# Substitutions in a minibinder against peroxisomal dienoyl-CoA isomerase

The target was peroxisomal Delta(3,5)-Delta(2,4)-dienoyl-CoA isomerase.

Target sequence: RKPVIASIHGACIGGGVDIVTACDVRYCTAEAYFSVKEVNLGIAADLGTLQRLPAIVGYGRAAELALTGRNFSGLEAKELGLVSKSFASKEDLDNGVTKIAEEIASKSPLAVVGTKAVLLKSRDLSVEQALDYVATWNSATLFSDDIKEAVSAHVHKRNPVFAKL

Starting binder: GDPENIVLIKIEPDKDDPDKPQLVTIITADDDDVSAEKVGDDWIITIGDNVLIIGPADTEDMNIEQQ

Co-folded model of the target and the binder:
């Protein structure tokens, strides 16, 4: 699965928070505003913001946000750990996210997919189980063409060119 | 560069619908199919072979589109 990056300006409330917490990485403007309003839908399922938010900001912060339903700013979202960076303007956000996306896109697609798979799997596993999963993944990819291209590009002082998955 | 290896989801004000404060724009490779469907009580967004399980969501305040 490809990495999913969220870029947030303006309102990110209710369903918006559900979407962005399902993303892998989040960025916003300082003036963005957020609210967890899922209490309106009943929380019978373990899916959605309440399932994901504690792993992102910690239980205590997740509980305070979810139980109060209060609004919070993009600056506070960065402080809480909901977003990786808060930008001063929409232009800065767009430029910053574009550069981040380009950097990820320059990497081995196989390594990127594998890194995400390991990260997601590790949330549900013990450390020992996660290390077994990493070992299996690495055994499947160690002699990939992407590794050969990365080494070749480094040796020849050029940017690597990776095949699509 | 080319973002074919990533999915970008933008949330921003909908300038064409001022009554909806959230426009959700999905930016992904041209050959990725994008769909949103409700399965039981859960909304699910599919982007190529990425599946985002949103959960029970109120979408009344947003428009969702692919760019």

Every structure and binding outcome here was computed, and nothing was measured.

## Round 1: I9T and E12N

Binder Ile9, in the first strand, lay against target Val4, Ile19 and Cys23, while binder Glu12 formed a salt bridge with target Lys90. With I9T and E12N, the design was predicted to bind far worse than its parent (the best design so far) and was dropped. No reliable pose emerged, so lost hydrophobic packing and lost charge pairing both remained possible causes.

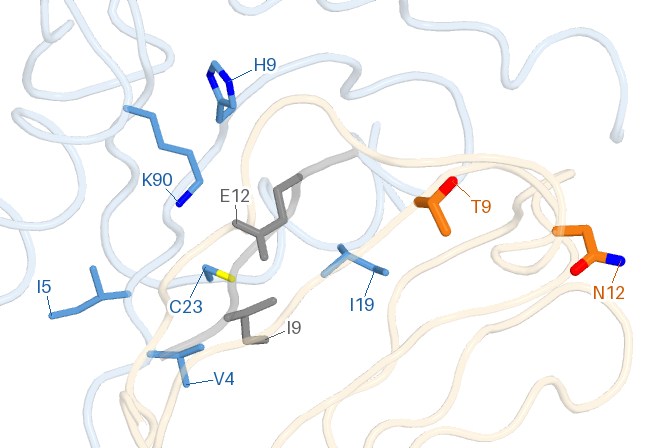
I9T and E12N overlaid on the parent's pose near target Val4, Ile19, Cys23 and Lys90, with old side chains gray, new ones orange and target residues blue. The close-ups each come from a single predicted structure, whose polar contacts are dashed; the text follows the consensus of the predictions, so the two can differ.

## Round 2: G48T

Gly48, in a binder loop, had no consistent contact with the target. G48T was predicted to strengthen binding and was carried forward. The threonine rested against target Lys2 and hydrogen-bonded to the backbone of Arg1 and Lys2, suggesting that a small polar side chain gave this loop a foothold.

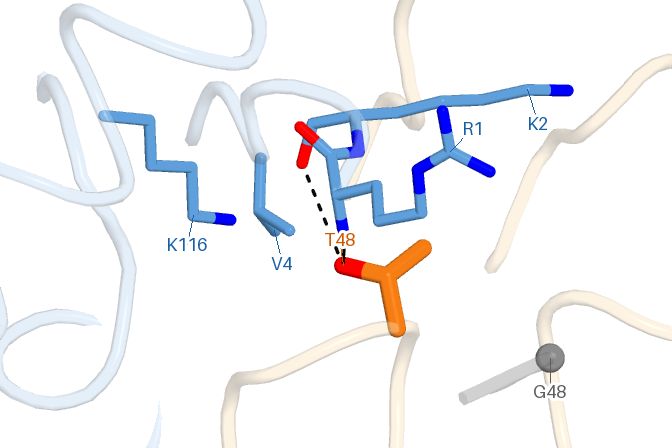
G48T near target Arg1, Lys2 and Lys116.

## Round 3: I11W and P13T

Binder Ile11 paired its backbone with target Ser7 and His9 and touched Gly16 and Val20. Just past the strand, binder Pro13 met target His9 and Gly10. Combining I11W with P13T was expected to hurt badly, so the parent stayed.

Strand pairing survived, and the threonine hydrogen-bonded to target His9 and Ala11. The tryptophan reached target Ile8, Ala11, Cys12 and Ile19 but left Val20, perhaps being too large for isoleucine's niche.

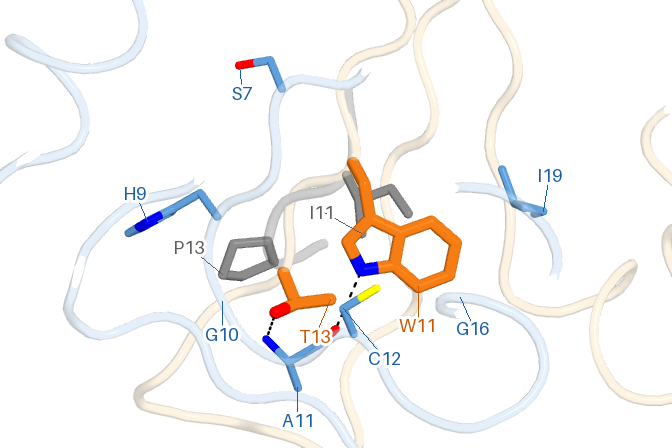
I11W and P13T near target His9, Ala11, Gly16 and Ile19.

## Round 4: I6F and I9Y

Binder Ile6 sat in a loop against target Pro3, Ile5, Ala101 and Ile104, and binder Ile9 against target Val4, Ile19 and Cys23. The I6F and I9Y variant was expected to be a far weaker binder and was discarded. It could not be placed with confidence. Either aromatic ring might have crowded a site suited to isoleucine.

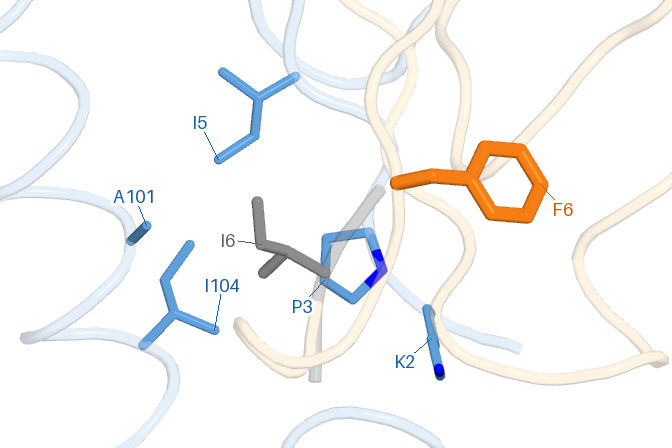
I6F overlaid on the parent's pose near target Pro3, Ile5, Ala101 and Ile104.

## Round 5: P13I

P13I replaced the binder proline lying against target His9 and Gly10. This alone was predicted to weaken binding greatly, and proline was retained. There was no dependable pose to inspect, but the proline ring may have set the backbone's direction as it left the strand.

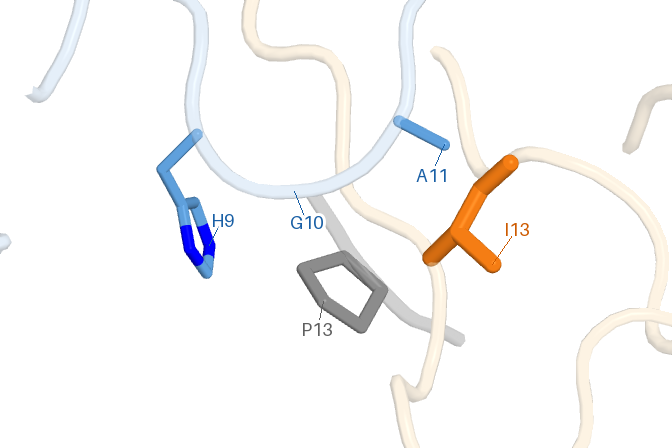
P13I near target His9, Gly10 and Ala11.

## Round 6: I9R

I9R exchanged the binder isoleucine facing target Val4, Ile19 and Cys23 for arginine. The variant was predicted to bind far worse and was set aside. Its position on the target was uncertain, plausibly because this nonpolar patch offered nothing to compensate a buried charge.

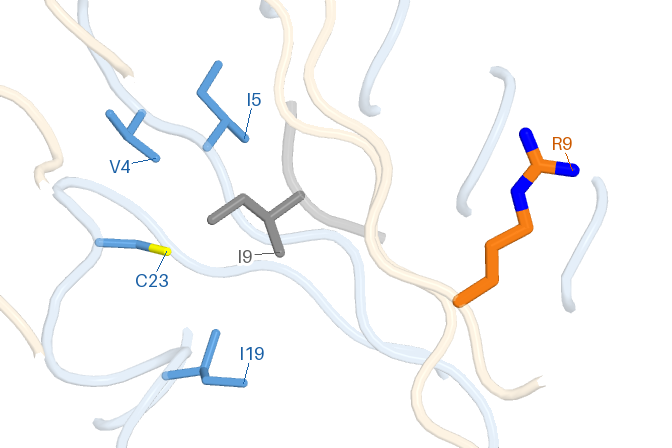
I9R overlaid on the parent's pose near target Val4, Ile19 and Cys23.

## Round 7: I9L and T48L

Binder Ile9 touched target Val4, Ile19 and Cys23, while binder Thr48 hydrogen-bonded to target Arg1 and Lys2. Together, I9L and T48L were expected to hurt severely, and neither was kept.

Binder Leu9 preserved the strand pairing but lost target Val4. Binder Leu48, lacking a hydroxyl, only grazed target Arg1 and Lys116. Either loss could have mattered.

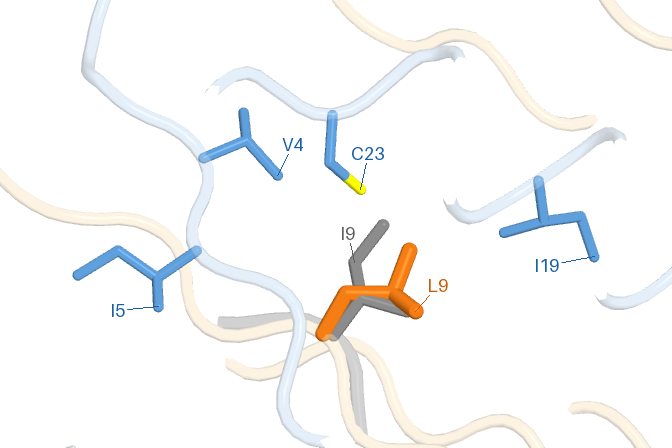
I9L near target Val4, Ile19 and Cys23.

## Round 8: K10I and T48D

In the first strand, binder Lys10 formed a salt bridge with target Asp94 but also lay near the like-charged Lys90. Binder Thr48 engaged target Arg1 and Lys2. K10I with T48D was predicted to weaken binding sharply, leaving the parent in place. Without a trustworthy pose, the cost of removing the salt bridge could not be separated from that of charging the loop.

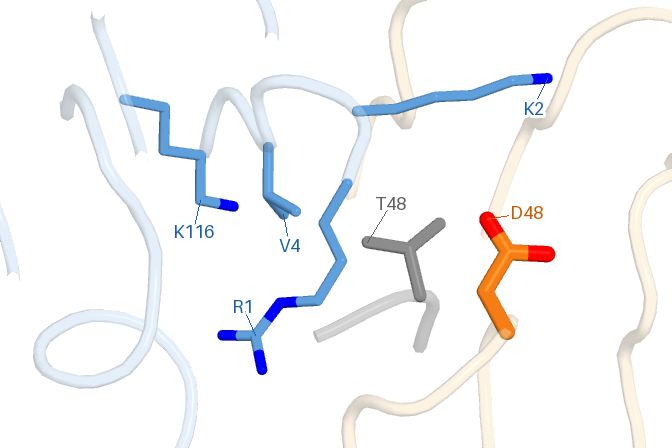
T48D near target Arg1, Lys2 and Lys116.

## Round 9: I54L

Ile54, in the binder's fifth strand, leaned on target Ile19. I54L was expected to help, and it joined the parent.

The leucine only brushed target Ile19 and Leu47, so its own contacts did not explain the gain. The binder may have settled differently, since its Val7 now met target Val4, its Ile45 met target Ile19, and its Asp30 formed a salt bridge with target Lys2.

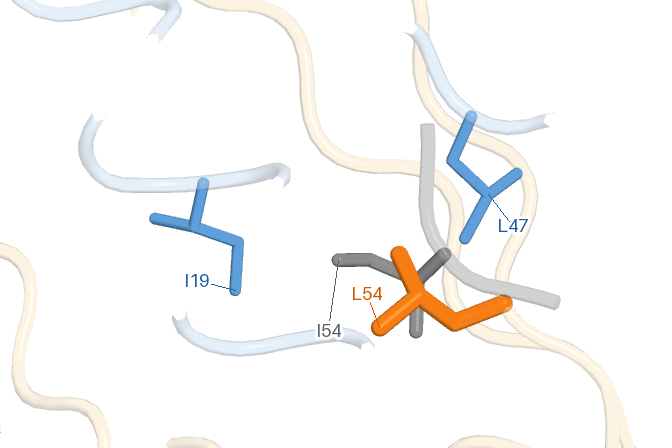
I54L near target Ile19 and Leu47.

## Round 10: I9E

In this parent, binder Ile9 contacted target Val4 and Cys23. With I9E, the design was expected to be a much weaker binder and was rejected. No convincing pose was found. Both charges had now fared poorly here, consistent with a site that needed a hydrophobic side chain.

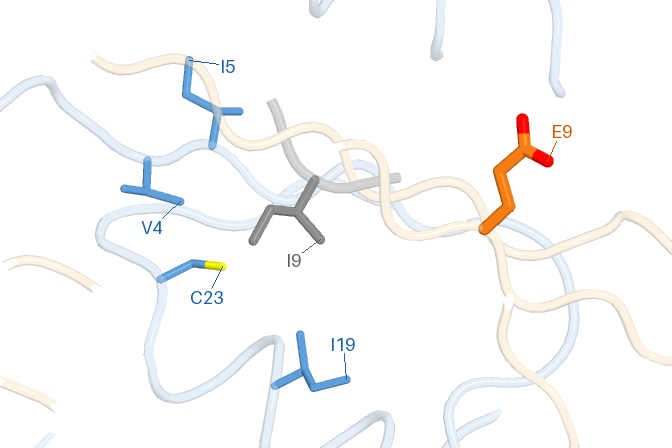
I9E overlaid on the parent's pose near target Val4, Ile19 and Cys23.

## Round 11: I9L and E60V

Binder Ile9 rested on target Val4 and Cys23, whereas Glu60, in a binder loop, had no regular partner. The variant carrying I9L and E60V was predicted to bind much worse and went no further.

The valine found target Gly15 and Ile19. The leucine touched target Ile19 and Cys23 but again missed Val4, and binder Ile11 lost target Gly16 and Val20. Isoleucine's branching probably fitted better, although I9L was never tried alone.

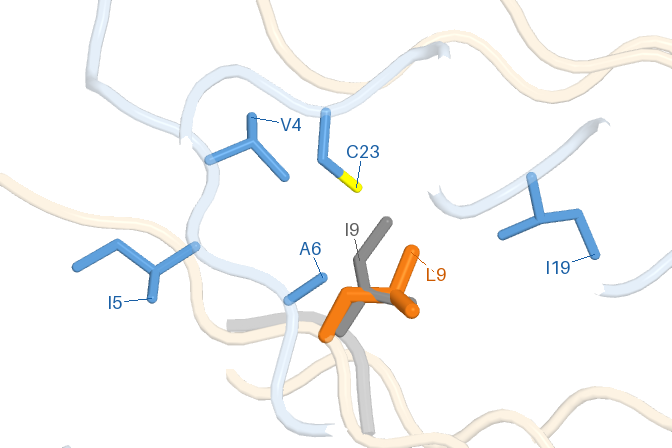
I9L near target Val4, Ala6, Ile19 and Cys23.

## Round 12: D2I and N5V

In the binder's N-terminal loop, Asp2 had no lasting contact and Asn5 touched target Ala105. D2I and N5V were together predicted to strengthen binding, and both were carried forward.

The isoleucine reached target Ala101, the valine stayed on Ala105, and binder Pro3 also gained that alanine. Nonpolar side chains likely suited this helix face, though neither substitution could be credited separately.

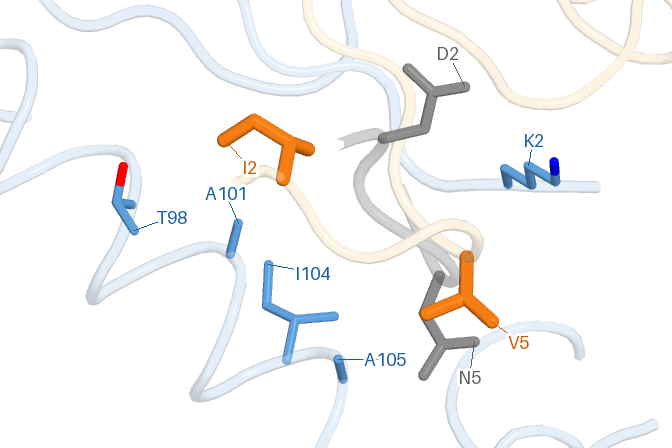
D2I and N5V near target Ala101, Ile104 and Ala105.

## Round 13: N50I and L52F

In the fifth strand, binder Asn50 touched target Ala22 and hydrogen-bonded to Arg52, while binder Leu52 lay on target Asp18 and Ile19. N50I plus L52F was expected to hurt, and the pair was dropped.

The isoleucine kept its neighbours but lost the hydrogen bond. The phenylalanine added target Ala22 and Leu47, yet binder Ile45 and Ile47 came away from target Ile19, possibly displaced by the ring.

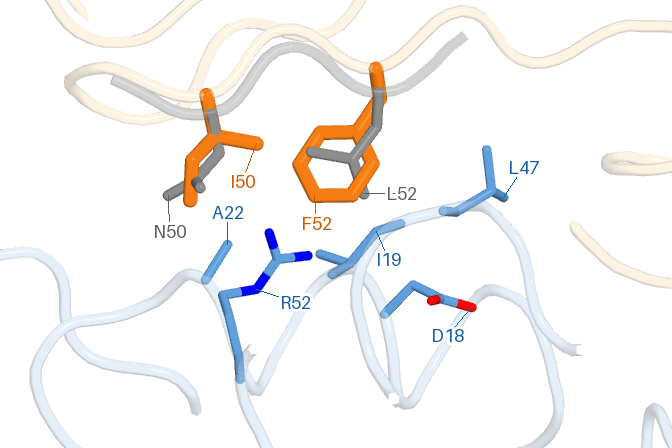
N50I and L52F near target Asp18, Ile19, Ala22 and Arg52.

## Round 14: I2A and V7T

Binder Ile2 touched target Ala101. In the first strand, binder Val7 contacted target Lys2 and Val4 and paired its backbone with Pro3 and Ile5. With I2A and V7T, predicted binding was about unchanged, and the parent was retained.

The alanine only skimmed the target helix, and binder Pro3 lost its contacts there, suggesting these were dispensable. The threonine kept the strand pairing and target Val4, probably because its shape resembles valine's.

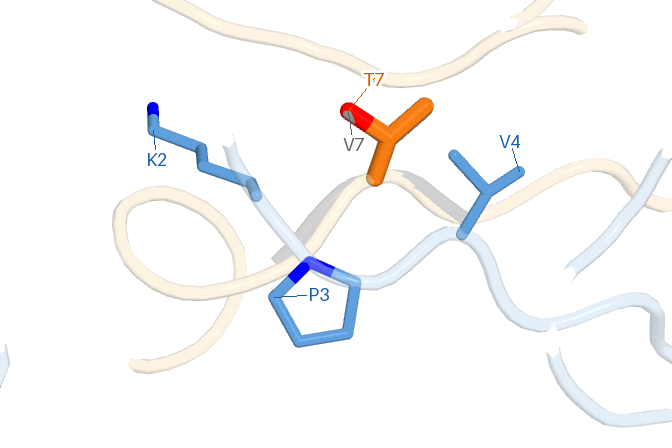
V7T near target Lys2, Pro3 and Val4.

## Round 15: I6E

Binder Ile6 nestled among target Pro3, Ile5, Ala101 and Ile104. The I6E variant was predicted to bind worse and was not adopted. Of those partners, glutamate kept only Ile104, presumably because its carboxylate favored water over a hydrophobic patch.

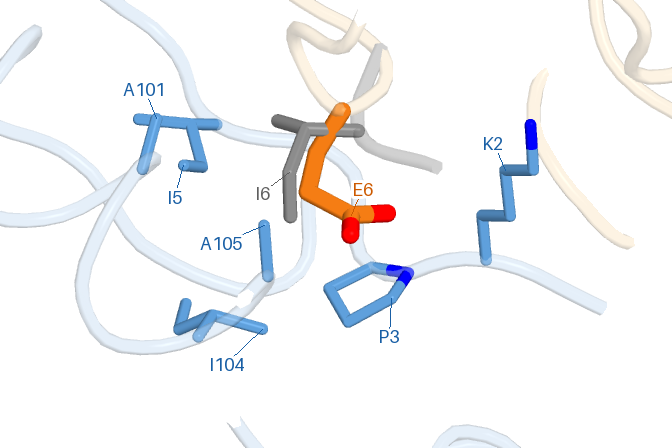
I6E near target Pro3, Ile5, Ala101 and Ile104.

## Round 16: I11Y and P21W

Binder Ile11 sat against target Gly16 and Val20, and Pro21, in a binder loop, lightly touched target Ala11. I11Y and P21W were predicted to weaken binding greatly, so neither was kept.

The tryptophan made no stable contact. The tyrosine gained target Ile8 and Cys12 but lost Val20, echoing round 3, while binder Gln22 lost target Cys12 and Ile13. The tyrosine ring may have intruded on the glutamine's site.

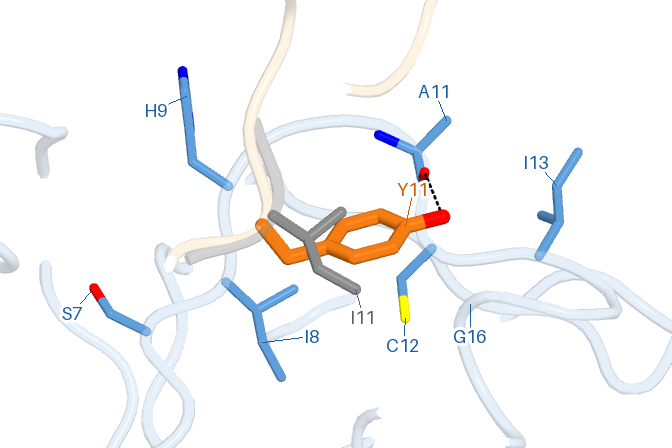
I11Y near target Ile8, Cys12, Ile13 and Gly16.

## Round 17: Q22E and I47V

Gln22, in the binder's second strand, lay along target Ala11, Cys12 and Ile13, hydrogen-bonding to the Ile13 backbone. Ile47, in its fourth strand, touched target Val4, Ile19 and Ala22. The Q22E and I47V variant was expected to be a far weaker binder and was discarded.

The glutamate engaged only target Ala11, and the valine only Val4. Losing the amide donor, shortening the hydrophobic side chain, or both could have been responsible.

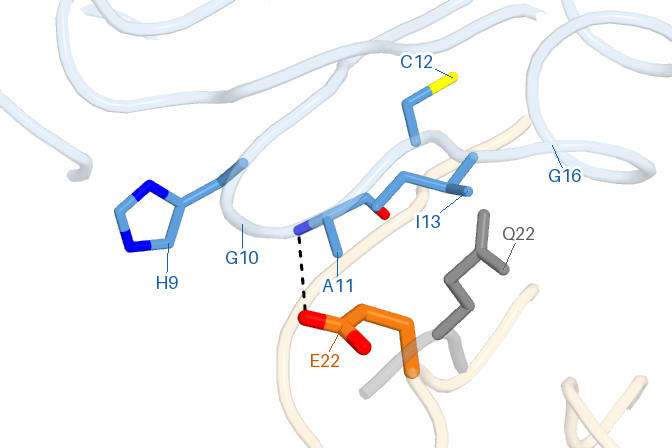
Q22E near target Ala11, Cys12 and Ile13.

## Round 18: I2L and L8Q

Binder Ile2 met target Ala101, and Leu8, in the binder's first strand, covered target Ile5. I2L with L8Q was expected to hurt badly, and the parent stood.

The leucine at position 2 scarcely reached target Ala101, while the glutamine traded target Ile5 for a hydrogen bond to Ser7. Since position 2 had tolerated alanine in round 14, L8Q was the likelier cause, though it was not isolated.

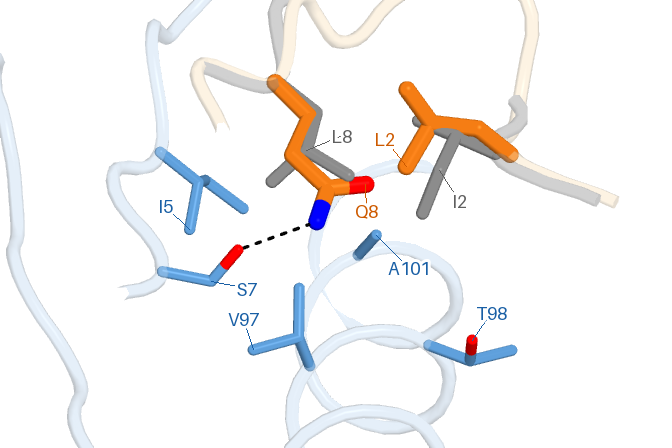
I2L and L8Q near target Ile5, Ser7 and Ala101.

## What the predictions favored

The best design came from round 12, carried D2I, N5V, G48T and I54L, and was predicted to bind far better than the start.

Final binder: GIPEVIVLIKIEPDKDDPDKPQLVTIITADDDDVSAEKVGDDWIITITDNVLILGPADTEDMNIEQQ

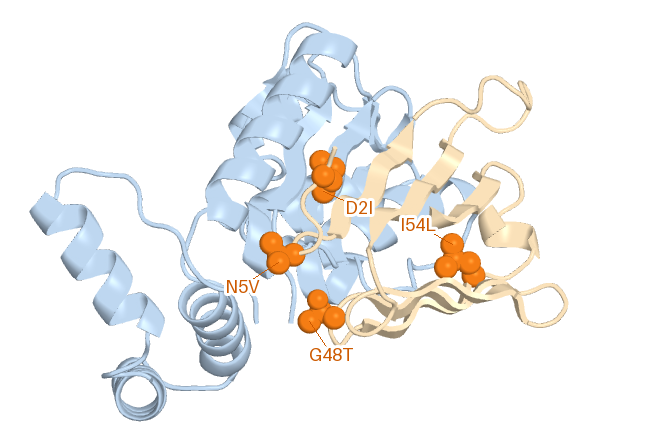
The final complex, with the target pale blue, the binder pale orange and side chains that differ from the start as orange spheres.

The predictions favored a binder strand pairing with the target backbone from Pro3 to His9, supported by aliphatic side chains at binder Ile6, Leu8, Ile9 and Ile11 and followed by Pro13. Every variant that replaced Ile9 was predicted to bind far worse.

Around that strand, the preferred binder had a nonpolar N-terminal loop against target Ala101 and Ala105, with its own Ile47, Leu52 and Leu54 near target Ile19. Neutral hydrogen-bonding side chains suited binder positions 22, 48 and 50, which in the final model reached target Ile13, Lys116 and Arg52, respectively.

The predictions argued against charge at binder positions 6 and 9 and against isoleucine at 13. Paired substitutions also cast doubt on aromatic rings at 6, 9, 11 and 52 and on a polar residue at 8.